User: A tyrosine sits on the target strand that this minibinder pairs with, an aspartate on one side and two isoleucines on the other. The target is a chemotaxis phosphatase CheX-like domain-containing protein from Geobacteraceae, possibly one domain of it.
Target sequence: MPIPVEVLAALNTTPEALAKNLIDDTRSVYSTMLGLDLMHLPLEVDPMEHFQDCVSAMVGLAGTYNGLISIHQPTSLAMKLTEAMLDMEVNEIDQDVFDALGEIANMVAGNVKQHLSKGGLDVRLSTPSVATGSDYIICTKQANSMNLLFDLDEEWILVSVVLEMD
Starting binder: DDLDELIDELEDFLDDFSDDFDDDFNFNAIIFPDEDGIKVNFHLFGDFDDDFDEIEDELRDFLEDLAEKLKELFGSGEIEFERIAVEEYR

Computed backbone of the complex, before any changes:
Amino acid sequence: MPIPVEVLAALNTTPEALAKNLIDDTRSVYSTMLGLDLMHLPLEVDPMEHFQDCVSAMVGLAGTYNGLISIHQPTSLAMKLTEAMLDMEVNEIDQDVFDALGEIANMVAGNVKQHLSKGGLDVRLSTPSVATGSDYIICTKQANSMNLLFDLDEEWILVSVVLEMD
Amino acid sequence: DDLDELIDELEDFLDDFSDDFDDDFNFNAIIFPDEDGIKVNFHLFGDFDDDFDEIEDELRDFLEDLAEKLKELFGSGEIEFERIAVEEYR
């Protein structure tokens, strides 16, 4: 069970219901901002920490919960998303790509925050961290995550969510 | 392998660091291995109660010491903390 029982109890939810919320939170951003429809792939995905030729955007959570929301995709898809968001041609990973993917991560995290902060609970977000490279590893305070895999135009997007009670 | 050891050392330090300051904070580290060494980008975020500069200085000192220790253990290549960002939640 990637989400601790005490977190599920605090949210008054089940793993399945939480996953559905997170899937909807993610799909909503791509639909409303970019006009793109992500398809959730109902596959069990092991935690991923090694990435090659990807772009990753991460937003931290603190307050009632400690956590991290991470979005990973191949560099080719990152450029296409940036083109769609900025209505411009993108031929390389640059600051425009970092800004676009950071903003997507901010909005996904904002949607997730709405679920977590119900009843006035304190939930705060960090600014996004964006990484890219031919080979990199992401290390976080906690290793267990809920991992959601999506398809878009035959490329993948992985959303990983870590939540613990503070 | 050597990267697993680095990750373990980072996690151990940050557990100790969190205990020493009795503060709630979180982090991510992005590690870029290559043939000539390792680059690390580090992002620490939390609620520091006006201790912000002290936390940043102590973290920086630890990461420099860790880099020297790992350099001695692995015998070649360089470990560089390319970016260290400390952010207070709002």
What does the binder place around that tyrosine, and how are changes judged?

Reply: The tyrosine is the target's Y136, and the binder's F32 and I30, both on strand 1, lie against it. The same binder strand pairs backbone to backbone with the target's I137 and C139, while helix 1 rests L3 and I7 on those two residues. Structures and outcomes alike are computed, not measured: each change in binding reflects how a structure prediction model scores that design's interface.

User: The first design carries F45A/E87D. On the binder's strand 2, F45 covers the target's G60 and S126. On strand 4, E87 touches S126 and T127 and hydrogen-bonds to T127, including its backbone. What happens?

Reply: Predicted binding is essentially unchanged, so the start remains the running best. A45 only grazes S126, but D87 keeps the hydrogen bonds to T127, probably because it retains the acid group. The contacts don't show why losing the F45 ring costs so little.

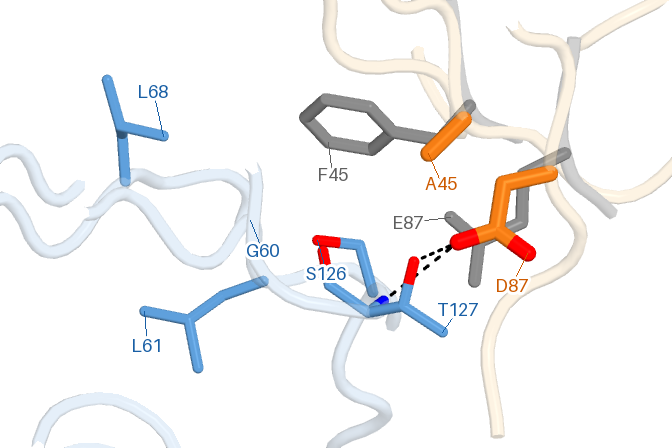
F45A/E87D beside the target's G60, L61, L68, S126 and T127, with old side chains gray, new ones orange and target residues blue. These views use one predicted model apiece and draw its polar contacts as dashes; only those that persist from model to model count as bonds in the text.

User: Next is F32Y/E87K, again on the start. F32 lies against the target's Y136, and E87 has the T127 bonds just described.

Reply: This design is predicted to bind about as well as the running best, which stays in place. Y32 still rests on Y136, plausibly because it keeps an aromatic ring. K87 loses the hydrogen bonds and merely brushes S126 and T127; nothing in the contacts explains why that carries no penalty.

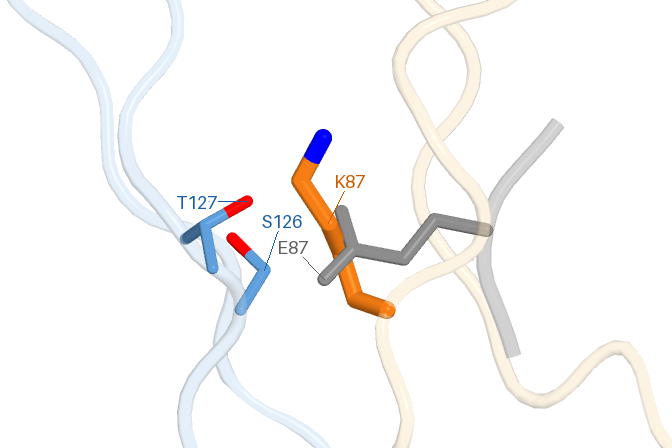
E87K beside the target's S126 and T127.

User: What about N28H/Y89L? N28, on strand 1, touches the target's M58. Y89, in the loop near the binder's C-terminus, touches L61, A62, R124, L125 and S126.

Reply: The pair is predicted to strengthen binding, and it becomes the running best. H28 reaches L68 as well as M58. L89 gives up L61 but keeps the other four neighbors, and its backbone hydrogen-bonds to R124. The larger H28 side chain may cover more of the nonpolar patch, though the two replacements aren't separated.

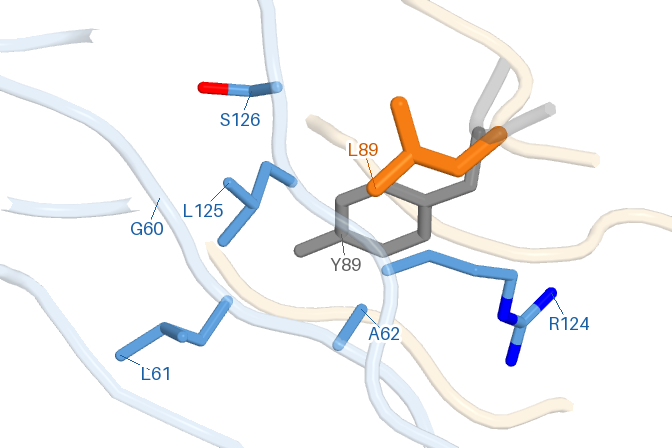
Y89L beside the target's G60, L61, A62, R124, L125 and S126.

User: Onto that goes L14I/I31T/F32L/F45N. L14, on helix 1, has no lasting target contact. I31 pairs through its backbone with the target's I137, F32 lies on Y136, and F45 covers G60 and S126.

Reply: Predicted binding is far weaker, and the running best is kept. I14 now reaches C139, T31 keeps the backbone pairing, and L32 still meets Y136, but N45 holds only S126. A polar asparagine probably suits that spot less well than a nonpolar side chain. With four replacements together, the blame can't be assigned.

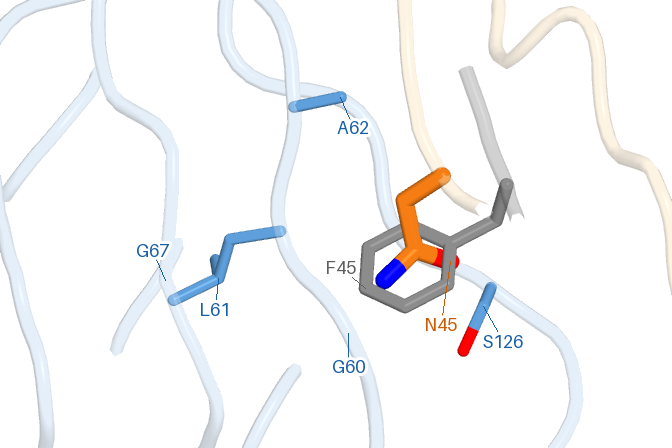
F45N beside the target's G60, L61, A62, G67 and S126.

User: Consider F25S/F27H, both on strand 1. F25 grazes the target's N66, while F27 lies against T140 and K141.

Reply: It is predicted to impair binding, so the running best doesn't change. S25 just skims A62 and N66, and H27 has no lasting contact left. The likely loss is F27's large nonpolar surface against K141, although F25S may contribute.

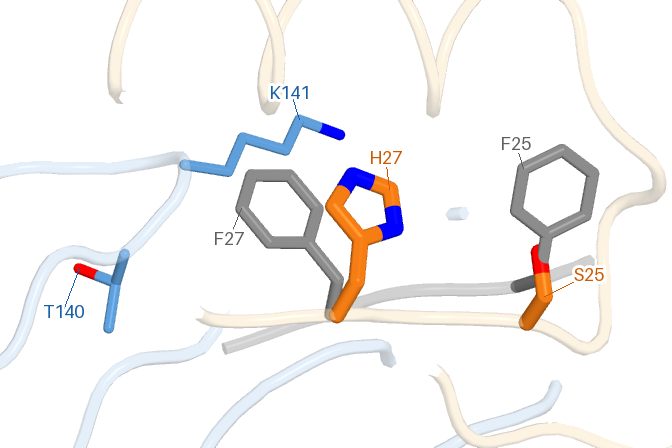
F25S/F27H beside the target's T140 and K141.

User: Now E11R/P33L. E11, on helix 1, makes no lasting target contact; P33, late in strand 1, touches the target's D135.

Reply: This design is predicted to bind much more tightly and becomes the running best. R11 forms a salt bridge with the target's E49, hydrogen-bonds to the backbone of T140, and touches K141, Q142 and A143. L33 pairs backbone to backbone with D135 and also reaches I137. Opposite charges at R11 and E49 plausibly help, but L33 arrived in the same step.

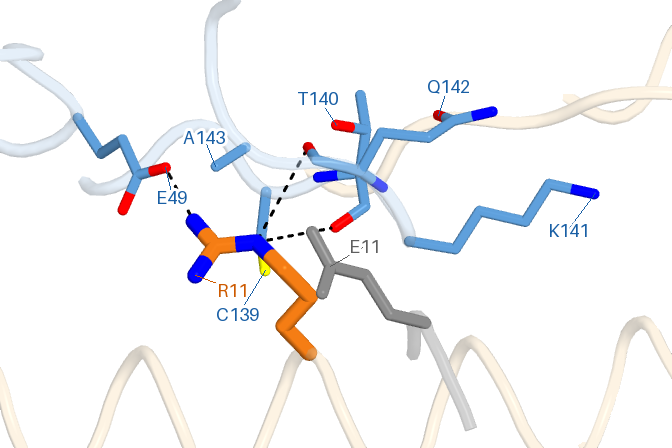
E11R beside the target's E49, C139, T140, K141, Q142 and A143, with the old binder laid onto the new pose.

User: The next design has D15E/A29F/E87A/L89Y. D15, on helix 1, grazes the target's K141. A29, on strand 1, pairs with the backbone of C139. E87 holds S126 and T127, and L89 touches R124, L125 and S126.

Reply: Predicted binding is weaker, and the running best stands. E15 loses its touch on K141, F29 keeps the pairing and adds side-chain contact with C139, and A87 only skims S126. Y89 touches more of the target than L89 did, and K87 lost the T127 bonds without penalty, so the contacts don't single out a cause.

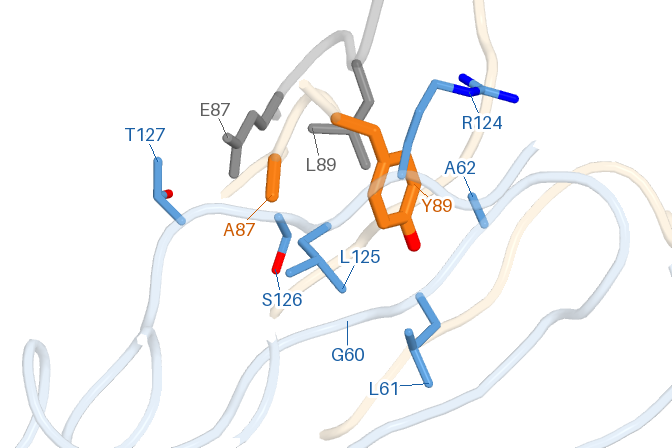
E87A/L89Y beside the target's G60, L61, A62, R124, L125, S126 and T127.

User: H28K/I30L changes two strand 1 residues. H28 touches the target's L68; I30 sits against M58, A131, Y136 and I138.

Reply: The replacements are predicted to weaken binding, leaving the running best as it was. K28 touches M58 and L68 and gains a hydrogen bond to S129, while L30 loses Y136. Lysine's charge may sit poorly beside M58 and L68, but I30L could share the blame.

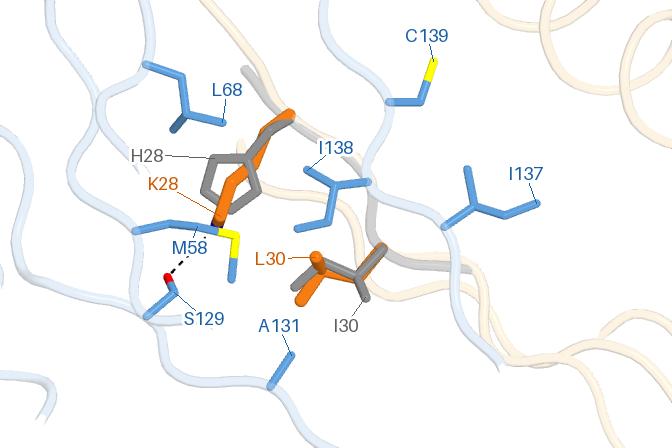
H28K/I30L beside the target's M58, L68, S129, A131, I137, I138 and C139.

User: Here I30L returns with a different partner, L10K. L10, on helix 1, touches the target's C139; I30 has the four neighbors just named.

Reply: Again, the design is predicted to bind more weakly and isn't carried forward. K10 forms a salt bridge with E49 and hydrogen-bonds to the backbone of I138, but R11 loses its own salt bridge with E49. L30 gives up A131 this time. Two positive side chains probably compete for one acid.

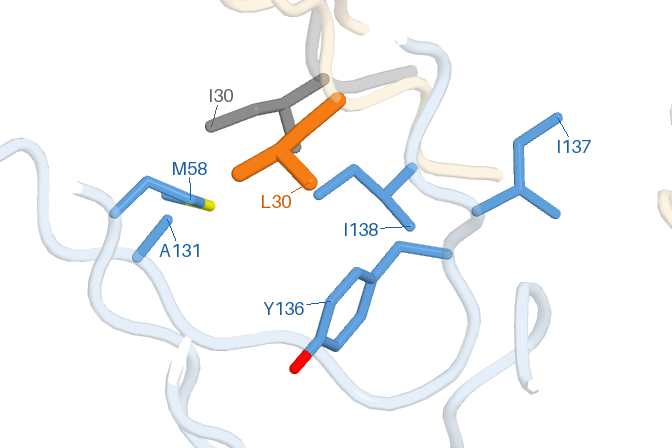
I30L beside the target's M58, A131, Y136, I137 and I138.

User: Then R11E/F27L. R11 holds the target's E49 and the T140 backbone, and also touches K141, Q142 and A143. F27 lies on K141.

Reply: It is predicted to impair binding, and the running best remains. E11 faces E49 with like charge and keeps only A143; L27 has no lasting contact. Repulsion between the two acids is a likely cause, with the loss at position 27 a possible second.

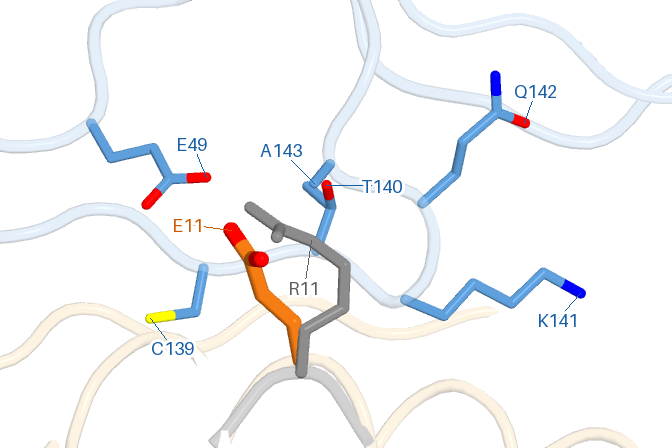
R11E beside the target's E49, C139, T140, K141, Q142 and A143.

User: N26T/A29H stays on strand 1. N26 touches the target's N66 and hydrogen-bonds to the backbones of L61 and G67. A29 pairs with the backbone of C139.

Reply: Predicted binding is much weaker, so the running best is unchanged. T26 only grazes L61 and G67, while H29 keeps the pairing and adds side-chain contact with C139. The missing hydrogen bonds from N26 probably matter, though A29H can't be cleared.

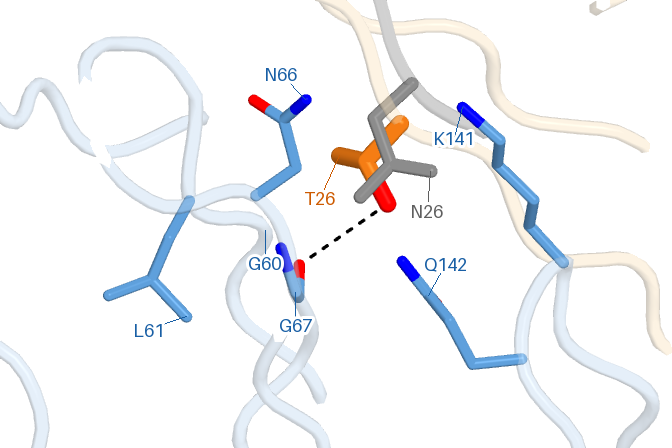
N26T beside the target's G60, L61, N66, G67, K141 and Q142.

User: D15E/F32R comes next. D15 grazes the target's K141, and F32 touches A131 and Y136.

Reply: The design is predicted to bind about equally well, and the running best is retained. E15 still grazes K141. R32 stays against Y136 and hydrogen-bonds to the backbone of T132, which may make up for the lost aromatic ring.

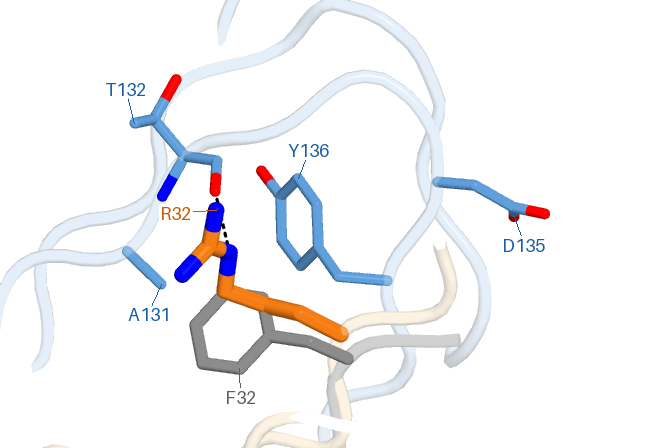
F32R beside the target's A131, T132, D135 and Y136.

User: What does L3Y/S18T/I31M/E87Y do? On helix 1, L3 touches the target's H50 and S18 touches K141. I31 pairs with the backbone of I137, and E87 holds S126 and T127.

Reply: The set is predicted to weaken binding by a large margin, and the running best stays. Y3 touches H50 and I137, T18 keeps K141, M31 keeps the pairing and adds side-chain contact with I137, and Y87 swaps its old partners for S129. Most contacts survive, so they don't explain the size of the drop.

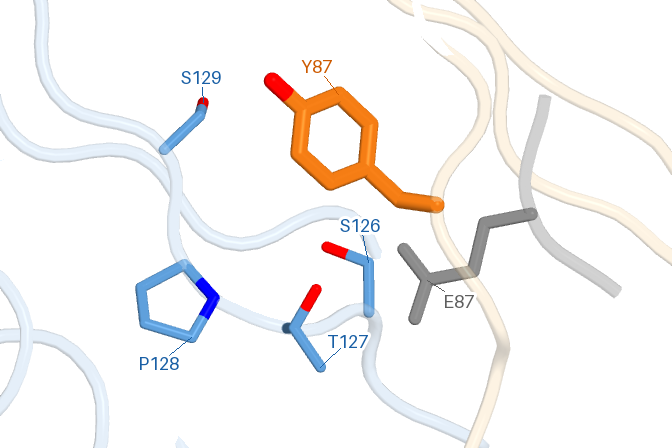
E87Y beside the target's S126, T127, P128 and S129.

User: Take D24P/F25N/I31L/D47L. D24, in the loop before strand 1, lies near the like-charged D166 of the target. F25 grazes N66, I31 pairs with I137, and D47, in the loop after strand 2, has no lasting contact.

Reply: Predicted binding is stronger, and this design becomes the running best. P24 rests on G63 and D166, N25 grazes A62, N66 and K141, L31 keeps the pairing, and L47 touches R124. Removing the negative charge beside D166 may help, but the four effects are not separated.

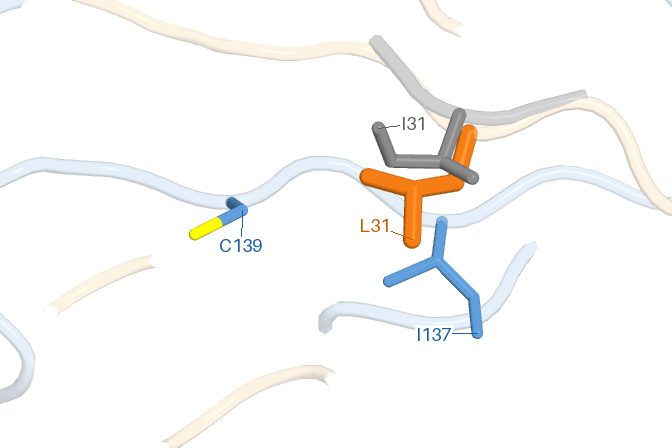
I31L beside the target's I137 and C139.

User: And P24D/N26T/H28N/L47D? P24 touches the target's G63 and D166. N26 touches N66, G67 and K141 and hydrogen-bonds to Q142 and the G67 backbone. H28 covers M58 and L68, and L47 touches R124.

Reply: It is predicted to bind more weakly, and the running best holds. D24 again sits near D166, T26 has only grazing contacts, N28 keeps L68 alone, and D47 gains a salt bridge with R124. That bridge evidently doesn't offset the rest, perhaps chiefly the hydrogen bonds lost at N26.

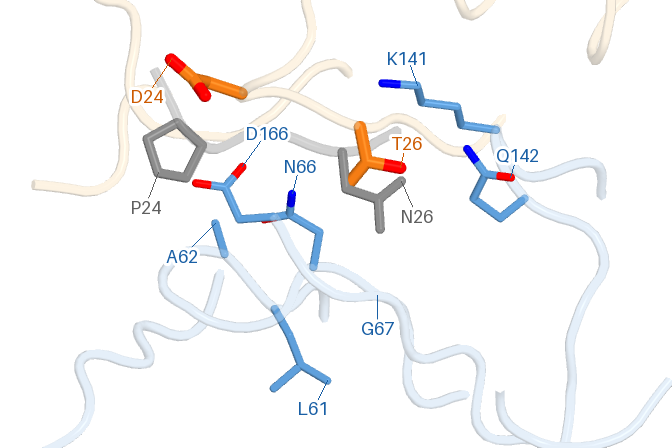
P24D/N26T beside the target's L61, A62, N66, G67, K141, Q142 and D166.

User: Which design stands at the end?

Reply: The one that added D24P/F25N/I31L/D47L to N28H/Y89L and E11R/P33L. It is predicted to bind far more tightly than the start.
Final binder: DDLDELIDELRDFLDDFSDDFDDPNNFHAILFLDEDGIKVNFHLFGLFDDDFDEIEDELRDFLEDLAEKLKELFGSGEIEFERIAVEELR

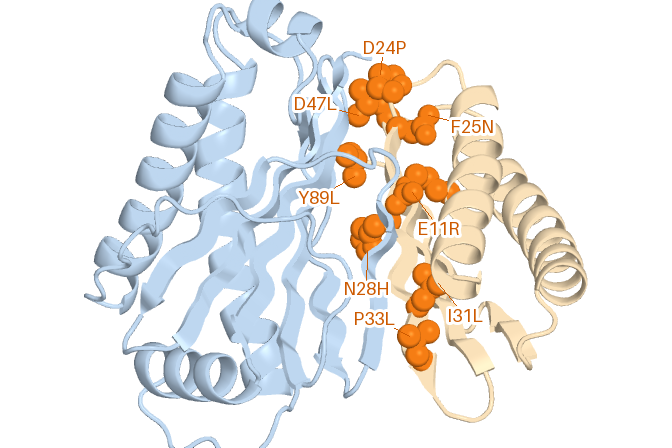
The whole final complex, target pale blue and binder pale orange, with side chains that differ from the start as orange spheres.

User: So what does this target want from a binder?

Reply: The predictions favor a strand laid along the target's D135 to K141, with helix 1 beside it. On that strand, they favor N26 for its hydrogen bonds, F27 against K141, H28 over M58 and L68, and I30 near Y136. Both designs with I30L are weaker, as are both with N26T, though always alongside other replacements. Leucine at 31 and 33 fits the best design.

On the helix, a positive side chain at 11 suits E49, and an acid there looks unfavorable. A second positive charge at 10 seems to disturb it. In the loops, an uncharged residue at 24 avoids D166, and leucines at 47 and 89 appear in the best design, though neither is tested alone.

Some positions are forgiving. Tyrosine or arginine at 32, and aspartate or lysine at 87, appear in designs predicted to match the running best. F45 tolerates alanine in one pairing, while asparagine appears only in a much weaker design. What to avoid, then, is negative charge facing E49 or D166, and small or polar substitutes for F27.